# Nanobody design against the putative HNH nuclease YajD

The target is the putative HNH nuclease YajD from Rhodobacterales, possibly a single domain of it.

Target sequence: MAKLCGAPGCEEVARDGFPRCPDHQAEQDARRAAQKAAAQRTPQAAAARALYADPRWMRAARGFLARHPLCVDCLELGVVEPATDVDHVTPHKGDGALFWDRGNWQPLCHRCHSRKTAREVWHGG

Starting nanobody, numbered sequentially along the chain: EVQLVESGGGLVRAGGSLRLSCAASLRGIGVDAYAMGWFRQDPGKEREFVAAIYTDLDRPSYPDSVKGRFTISKDNARNAVYLQMNNLKPEDTAVYYCAVIIGDEDEPGFEIYWGQGTQVTVSS

Structure prediction before any mutation:
Amino acid sequence: MAKLCGAPGCEEVARDGFPRCPDHQAEQDARRAAQKAAAQRTPQAAAARALYADPRWMRAARGFLARHPLCVDCLELGVVEPATDVDHVTPHKGDGALFWDRGNWQPLCHRCHSRKTAREVWHGG
Amino acid sequence: EVQLVESGGGLVRAGGSLRLSCAASLRGIGVDAYAMGWFRQDPGKEREFVAAIYTDLDRPSYPDSVKGRFTISKDNARNAVYLQMNNLKPEDTAVYYCAVIIGDEDEPGFEIYWGQGTQVTVSS
């Protein structure tokens, strides 16, 4: 039960576990990598990197986590888990006002923070 | 010395309401209350999280089992928190413990202190 390549007009067998033959899978992977690289060069992405690069950010985040030592998402699941990350409740998207608004910060463990970031990216964030 | 005083427990019919109070005394020590909250426990079981709030954030935390029925509020001037429990169910019957997270900004870490508990009983 060999699966054919999903590329239009291609009659090659798809790689096991992939939707395309080796050549078209490599082409799709290259296209995806180029799209990711282009997204990293946007003005929004550059503005966000500049905000996190501010030397005051690490100091402020450290102080915030010292006073907010438990992950709030884990608490809602009944789990006492240390917070290690400062999360922006509303994604700042490079906006300095949202980035520095202490009312927009919450303490999360790394796992919960990564999960929230993934949801925001996946759902159009 | 850290002391916690809970009050407001009692017997109530299903569908009723109770308001629990807890005040923390941080007598003459260089520590702050970072968060305060409530846990509950049936005999022989682990404590179950009920509600918490950081003293300097307006973001209360609740598990799904009480969300929408229970509301935590704080009074930072008194180092106190309150738990408004509405639409009580027999399953809410437990000893309710106040907890406080304290720390010293000059030292790493934090400690959790527990109250002695107040009984809440919800009859059918």
């Amino acid at each position: 039960m060999a699966k054919l390549c999903g590329a239009p007009g291609c009659e090659e067998v798809a790689r096991d576990g992939f939707p395309r033959c080796p050549d078209h899978q490599a082409e799709q992977d290259a296209r995806r990598a180029a799209q990711k690289a282009a997204a990293q060069r946007t003005p929004q992405a550059a503005a966000a990197r500049a905000l996190y690069a501010d030397p005051r950010w690490m100091r402020a985040a450290r102080g915030f986590l010292a006073r907010h030592p438990l992950c709030v998402d884990c608490l809602e699941l009944g789990v006492v888990e240390p917070a290690t990350d400062v999360d922006h409740v509303t994604p700042h998207k490079g906006d300095g006002a949202l980035f520095w608004d202490r009312g927009n910060w919450q303490p999360l463990c790394h796992r919960c923070h990564s999960r929230k970031t993934a949801r925001e990216v996946w759902h159009g964030g | 010395e850290v002391q916690l005083v809970e009050s407001g427990g009692g017997l109530v019919r299903a569908g009723g309401s109770l308001r629990l109070s807890c005040a923390a005394s941080l007598r003459g020590i260089g520590v702050d209350a970072y968060a305060m909250g409530w846990f509950r426990q049936d005999p022989g079981k682990e404590r179950e999280f009920v509600a918490a709030i950081y003293t300097d954030l307006d973001r209360p935390s609740y598990p799904d089992s009480v969300k929408g029925r229970f509301t935590i509020s704080k009074d930072n001037a008194r180092n106190a928190v309150y738990l408004q429990m509405n639409n009580l169910k027999p399953e809410d019957t437990a000893v309710y413990y106040c907890a406080v997270i304290i720390g010293d900004e000059d030292e790493p870490g934090f400690e959790i202190y527990w109250g002695q508990g107040t009984q809440v009983t919800v009859s059918s």

All structures and binding outcomes described here come from computation, and none has been measured.

## CDR3 and CDR1

The first variant, F110M, comes out behind the starting design in the prediction. In the binder's CDR3, Phe110 rests against Pro69 and Leu70 of a target loop. Methionine is also hydrophobic, but it is flexible and lacks a flat ring, so it may cover this patch less well. The variant has no reliable pose in which to check this.

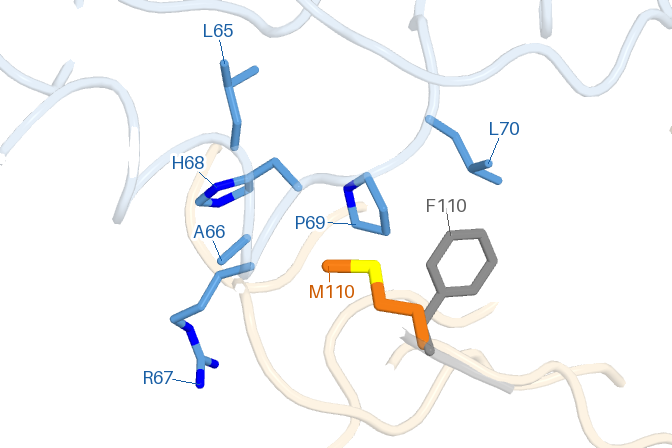
F110M on the earlier pose near target Pro69 and Leu70, with the old side chain gray, the new one orange and target residues blue. The close-ups each come from a single predicted structure, whose polar contacts are dashed; the discussion ignores those that don't recur across predictions.

For E105I with E107T, both in CDR3, the predicted effect is negative. The binder's Glu105 forms a salt bridge with target Arg67, which isoleucine cannot do, while its Glu107 has no steady partner. The lost charge pair is a plausible cause, but the mutations come together and the variant's placement is uncertain.

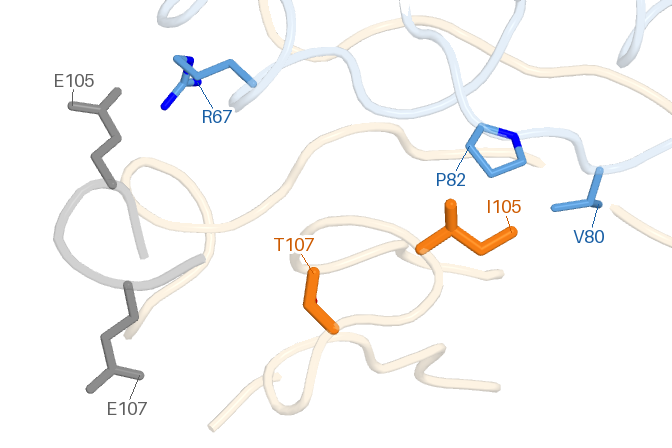
E105I and E107T on the earlier pose, with target Arg67, Val80 and Pro82.

Combining V31P in CDR1 with E107T puts the design far ahead in the prediction. Neither position holds a steady target contact before or after, and binder Tyr54 even loses its contact with target Val72, so the contacts do not explain the gain. Proline may stiffen CDR1, or removing a negative charge may help CDR3. This variant becomes the incumbent, the best design so far, and both mutations carry forward.

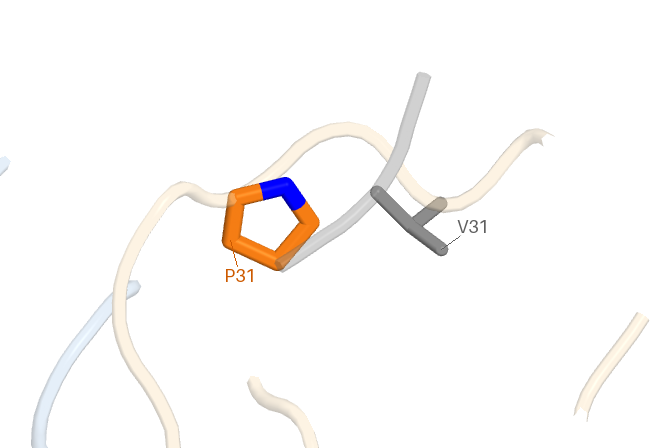
V31P, with the old binder laid onto the new pose and no target residue close enough to draw.

## CDR2 and the loops around target Pro69

Y54L with R59L, both in CDR2, falls far behind the incumbent in the prediction. Binder Tyr54 lies against target His68, Pro69 and Pro107 and hydrogen-bonds to the backbone of Leu70. Binder Arg59 touches target Val72, forms a salt bridge with Asp73 and hydrogen-bonds to Gln106. Leucine side chains can supply none of these polar links, which may be why no dependable pose emerges.

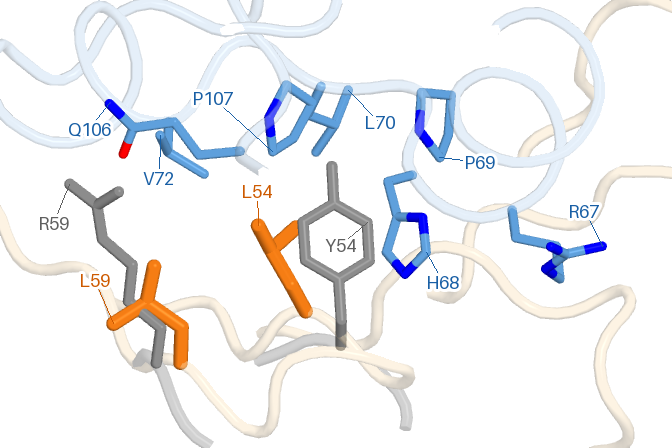
Y54L and R59L on the earlier pose, with target His68, Pro69, Leu70, Val72, Gln106 and Pro107.

The predicted effect of D32Y with F110W is strongly negative, and the binder cannot be placed with confidence. In the incumbent, CDR1 Asp32 pairs with target Arg67, while Phe110 covers target Pro69, Leu70, Val80 and Pro82. Tyrosine removes the charge, and tryptophan may be too large for that patch. Either could be responsible.

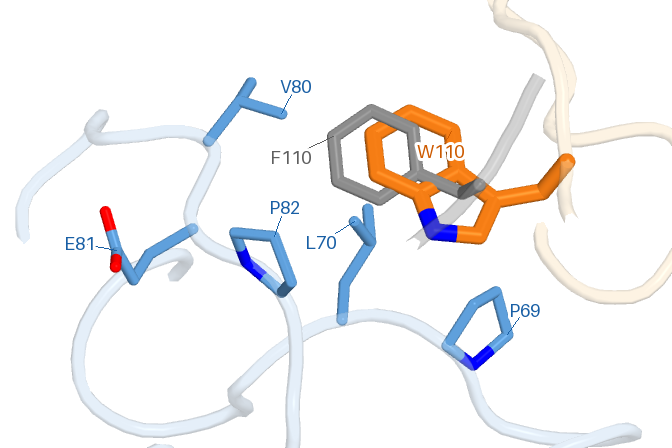
F110W beside target Pro69, Leu70, Val80, Glu81 and Pro82.

P60L with F110R also comes out far behind in the prediction, with no trustworthy pose. CDR2 Pro60 only grazes target Glu76, though its ring may help shape the binder's backbone. Arginine at 110 would bring a charge onto a largely nonpolar patch. Every replacement of Phe110 so far is consistent with a preference for that ring, although only methionine is tested alone.

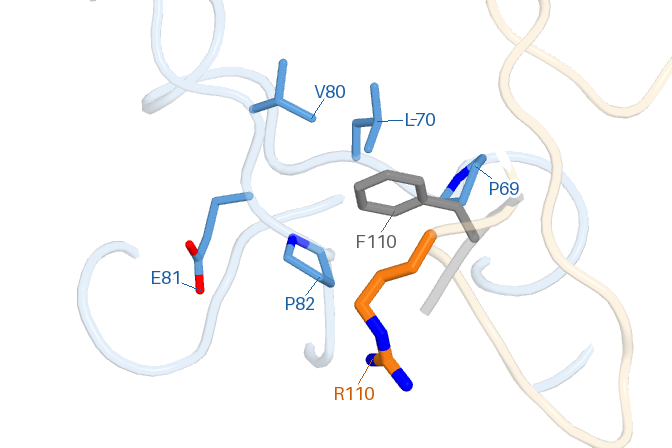
F110R beside target Pro69, Leu70, Val80, Glu81 and Pro82.

A35V in CDR1 has a negative predicted effect. The binder's Ala35 just brushes target Leu70, whereas valine presses against both Pro69 and Leu70. Meanwhile, target Glu76 trades its salt bridge with binder Lys67 for one with binder Arg59. Extra contact is not automatically useful: the branched side chain may crowd the loop and nudge the binder.

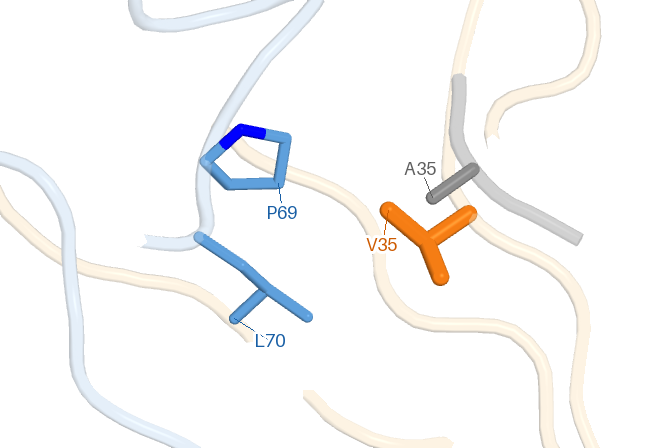
A35V next to target Pro69 and Leu70.

Y34F with P108Y comes out about level in the prediction and is not kept. At CDR1 position 34, either ring makes only glancing contact with target Arg67, suggesting that the hydroxyl adds little. In CDR3, Pro108 touches target Thr84, but tyrosine finds no steady partner, and binder Glu105 loses contact with target Gly63. These contacts appear peripheral.

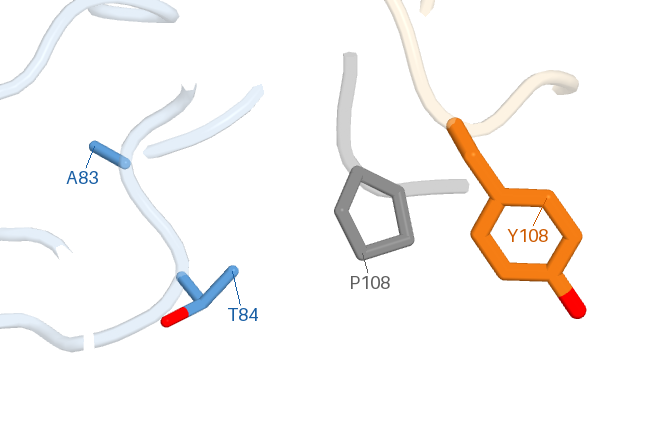
P108Y near target Ala83 and Thr84.

Y54N with E105D is far behind in the prediction, and its pose is unresolved. Asparagine can hydrogen-bond, but lacks the reach and broad ring that binder Tyr54 brings to the target loop. The incumbent's Glu105 lies along Arg62, Gly63 and Ala66 of a target helix, and aspartate keeps its charge on a shorter arm. Both mutations shrink a contacting side chain, and their effects cannot be separated.

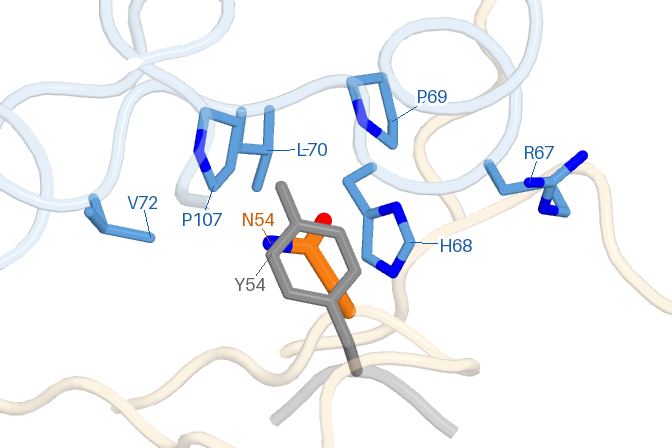
Y54N with target Arg67, His68, Pro69, Leu70, Val72 and Pro107.

## The target helices carrying Arg67 and Leu75

On its own, D32Q has a large negative predicted effect. The binder's Asp32 forms a salt bridge with target Arg67, while neutral glutamine makes no steady contact. The losses spread: binder Tyr54 leaves target Pro107, binder Glu105 leaves target Gly63, and the backbone hydrogen bond between binder Gly103 and target Ala66 disappears. The charge pair seems to anchor its surroundings, which also fits the earlier variant containing D32Y.

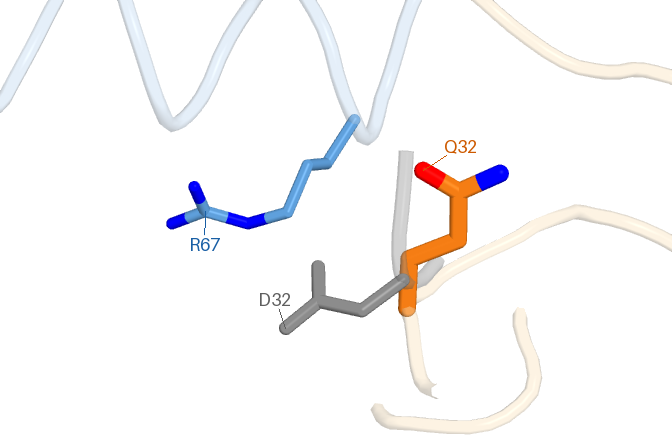
D32Q beside target Arg67.

S61Y in CDR2 comes out ahead in the prediction. The binder's Ser61 touches only target Leu75, whereas tyrosine spans Val72, Leu75 and Glu76 along a helix. The ring probably covers nonpolar surface that the small serine leaves exposed. Tyr61 joins Pro31 and Thr107 in the new incumbent.

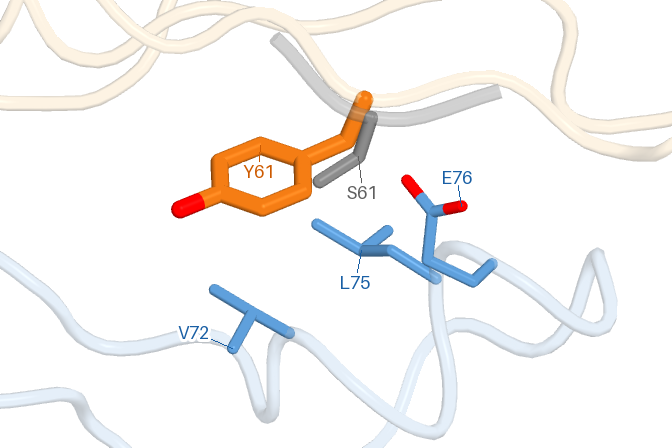
S61Y against target Val72, Leu75 and Glu76.

## CDR1 and CDR2 beside the target's His68 loop

With A35P, the predicted effect is strongly negative. The binder's Ala35 sits at the edge of target Leu70, but the variant adopts a different pose, with Pro35 against target Ser114 and Ala118. Proline restricts the backbone and removes its amide hydrogen, which may distort the end of CDR1. Together with A35V, this suggests that small, unbranched alanine suits the position.

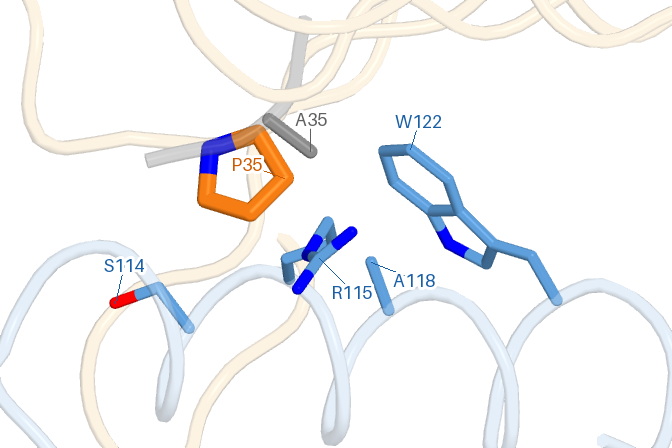
A35P, with the old binder laid onto the new pose, near target Ser114, Arg115, Ala118 and Trp122.

Y34Q with Y54F lands far behind in the prediction. Binder Gln34 contacts target Arg67 and Pro69, where tyrosine only skimmed Arg67. Binder Phe54 retains target His68, Pro69 and Pro107 and adds Val72, but loses the hydrogen bond to the Leu70 backbone. The binder also loses its Asp32 salt bridge and Ala33 contact with target Arg67, and its Tyr61 contact with target Leu75. The missing hydroxyl may matter, but glutamine could equally be disturbing the neighbouring Arg67 contacts.

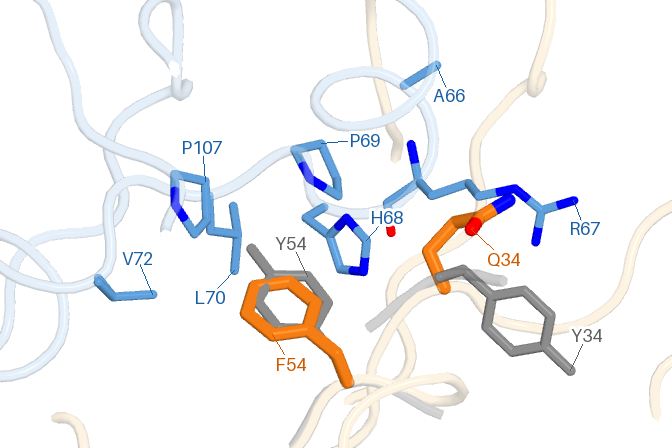
Y54F and Y34Q with target Ala66, Arg67, His68, Pro69, Leu70, Val72 and Pro107.

I102L in CDR3 leaves the prediction essentially unchanged, so the incumbent stays. Both isoleucine and leucine make only marginal contact with target Pro69. With so little surface involved, moving the side chain's branch point appears to matter little.

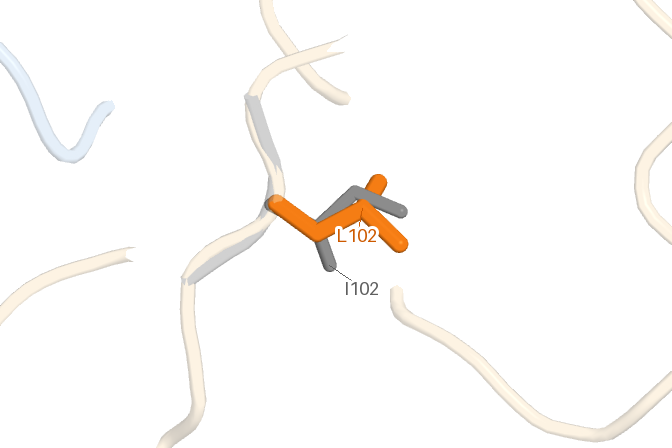
I102L, with no target residue close enough to draw.

The predicted effect of A33L with D56Y is heavily negative, and no credible pose is found. CDR1 Ala33 sits against target Arg67, while CDR2 Asp56 touches and hydrogen-bonds to target His68. Both replacements add bulk at existing contacts, and tyrosine removes the carboxylate. Crowding and a lost hydrogen bond are both possible explanations.

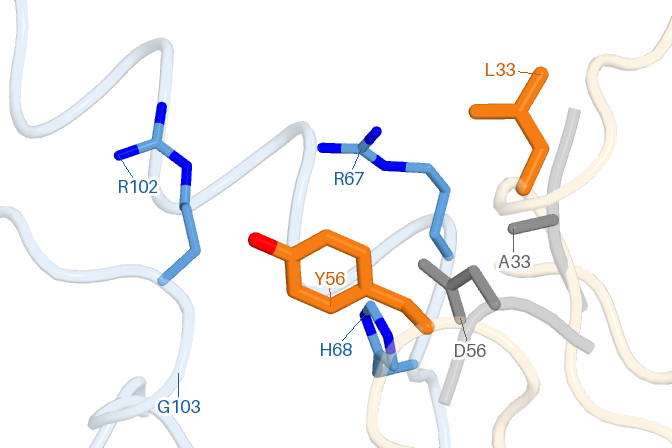
D56Y and A33L with target Arg67, His68, Arg102 and Gly103.

## CDR3 against target Leu70 and Ala66

I101L is roughly neutral in the prediction and is not carried forward. Leucine preserves the nonpolar contact that binder Ile101 makes with target Leu70. Target Glu76 gains a salt bridge from binder Arg59 and a hydrogen bond to its backbone from binder Lys67, yet these bring no net benefit. Either aliphatic side chain seems adequate here.

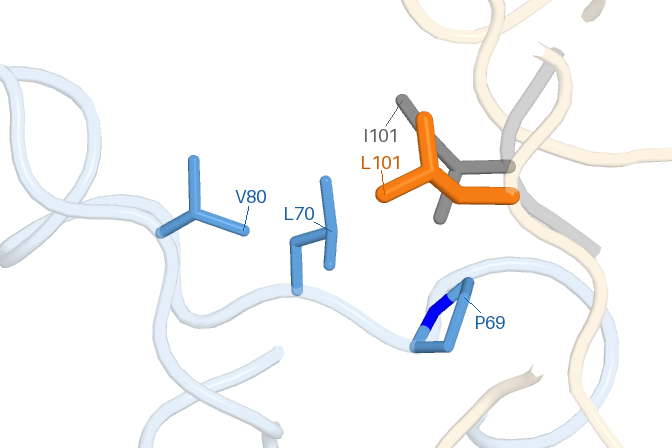
I101L near target Pro69, Leu70 and Val80.

G103L comes out far behind in the prediction. Binder Gly103 makes a backbone-to-backbone hydrogen bond with target Ala66. Having no side chain, glycine can approach closely and adopt backbone angles that are difficult for other residues. Leucine may prevent either, though the variant's pose is too uncertain to tell.

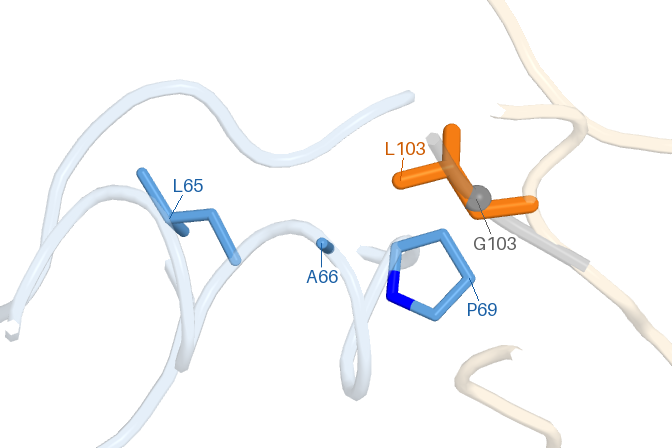
G103L on the earlier pose, with target Leu65, Ala66 and Pro69.

## The whole interface

The best design carries V31P, S61Y and E107T. It comes out far ahead of the starting nanobody in the prediction, and its interface is modelled with confidence.

Final sequence: EVQLVESGGGLVRAGGSLRLSCAASLRGIGPDAYAMGWFRQDPGKEREFVAAIYTDLDRPYYPDSVKGRFTISKDNARNAVYLQMNNLKPEDTAVYYCAVIIGDEDTPGFEIYWGQGTQVTVSS

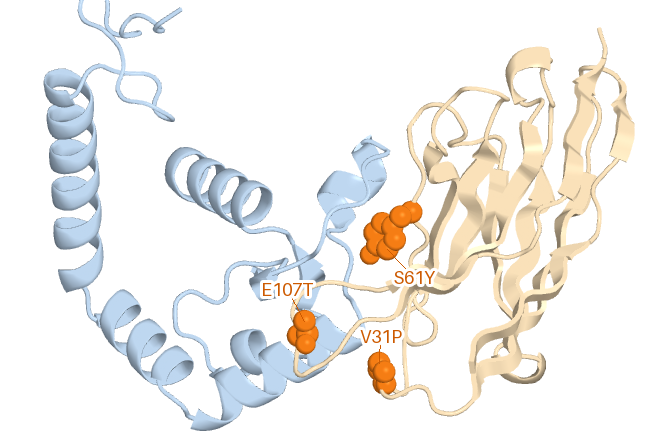
The final complex, with the target pale blue, the binder pale orange and the side chains that differ from the start as orange spheres.

The predictions favor a binder that surrounds the target stretch from Ala66 to Leu70. Single mutations support an acidic residue at binder position 32 for target Arg67, glycine at 103 for the Ala66 backbone, and phenylalanine at 110 over Pro69 and Leu70. They also favor tyrosine at 61, across target Val72, Leu75 and Glu76, and alanine at 35. Either isoleucine or leucine serves at 101.

Paired mutations give less direct support for keeping the binder's Tyr54, with its ring and hydrogen bond, along with Ala33, Asp56 and Glu105. Pro31 and Thr107 are favored as a pair, despite making no steady contact. The framework residues Phe39, Phe49 and Lys67 meet target Val80, Leu75 and Glu76 respectively, but remain untested.

The predictions argue against neutralizing binder position 32, adding bulk at 35 or 103, and replacing the rings at 54 and 110. New contacts appear to help when they cover open surface and leave these anchors in place.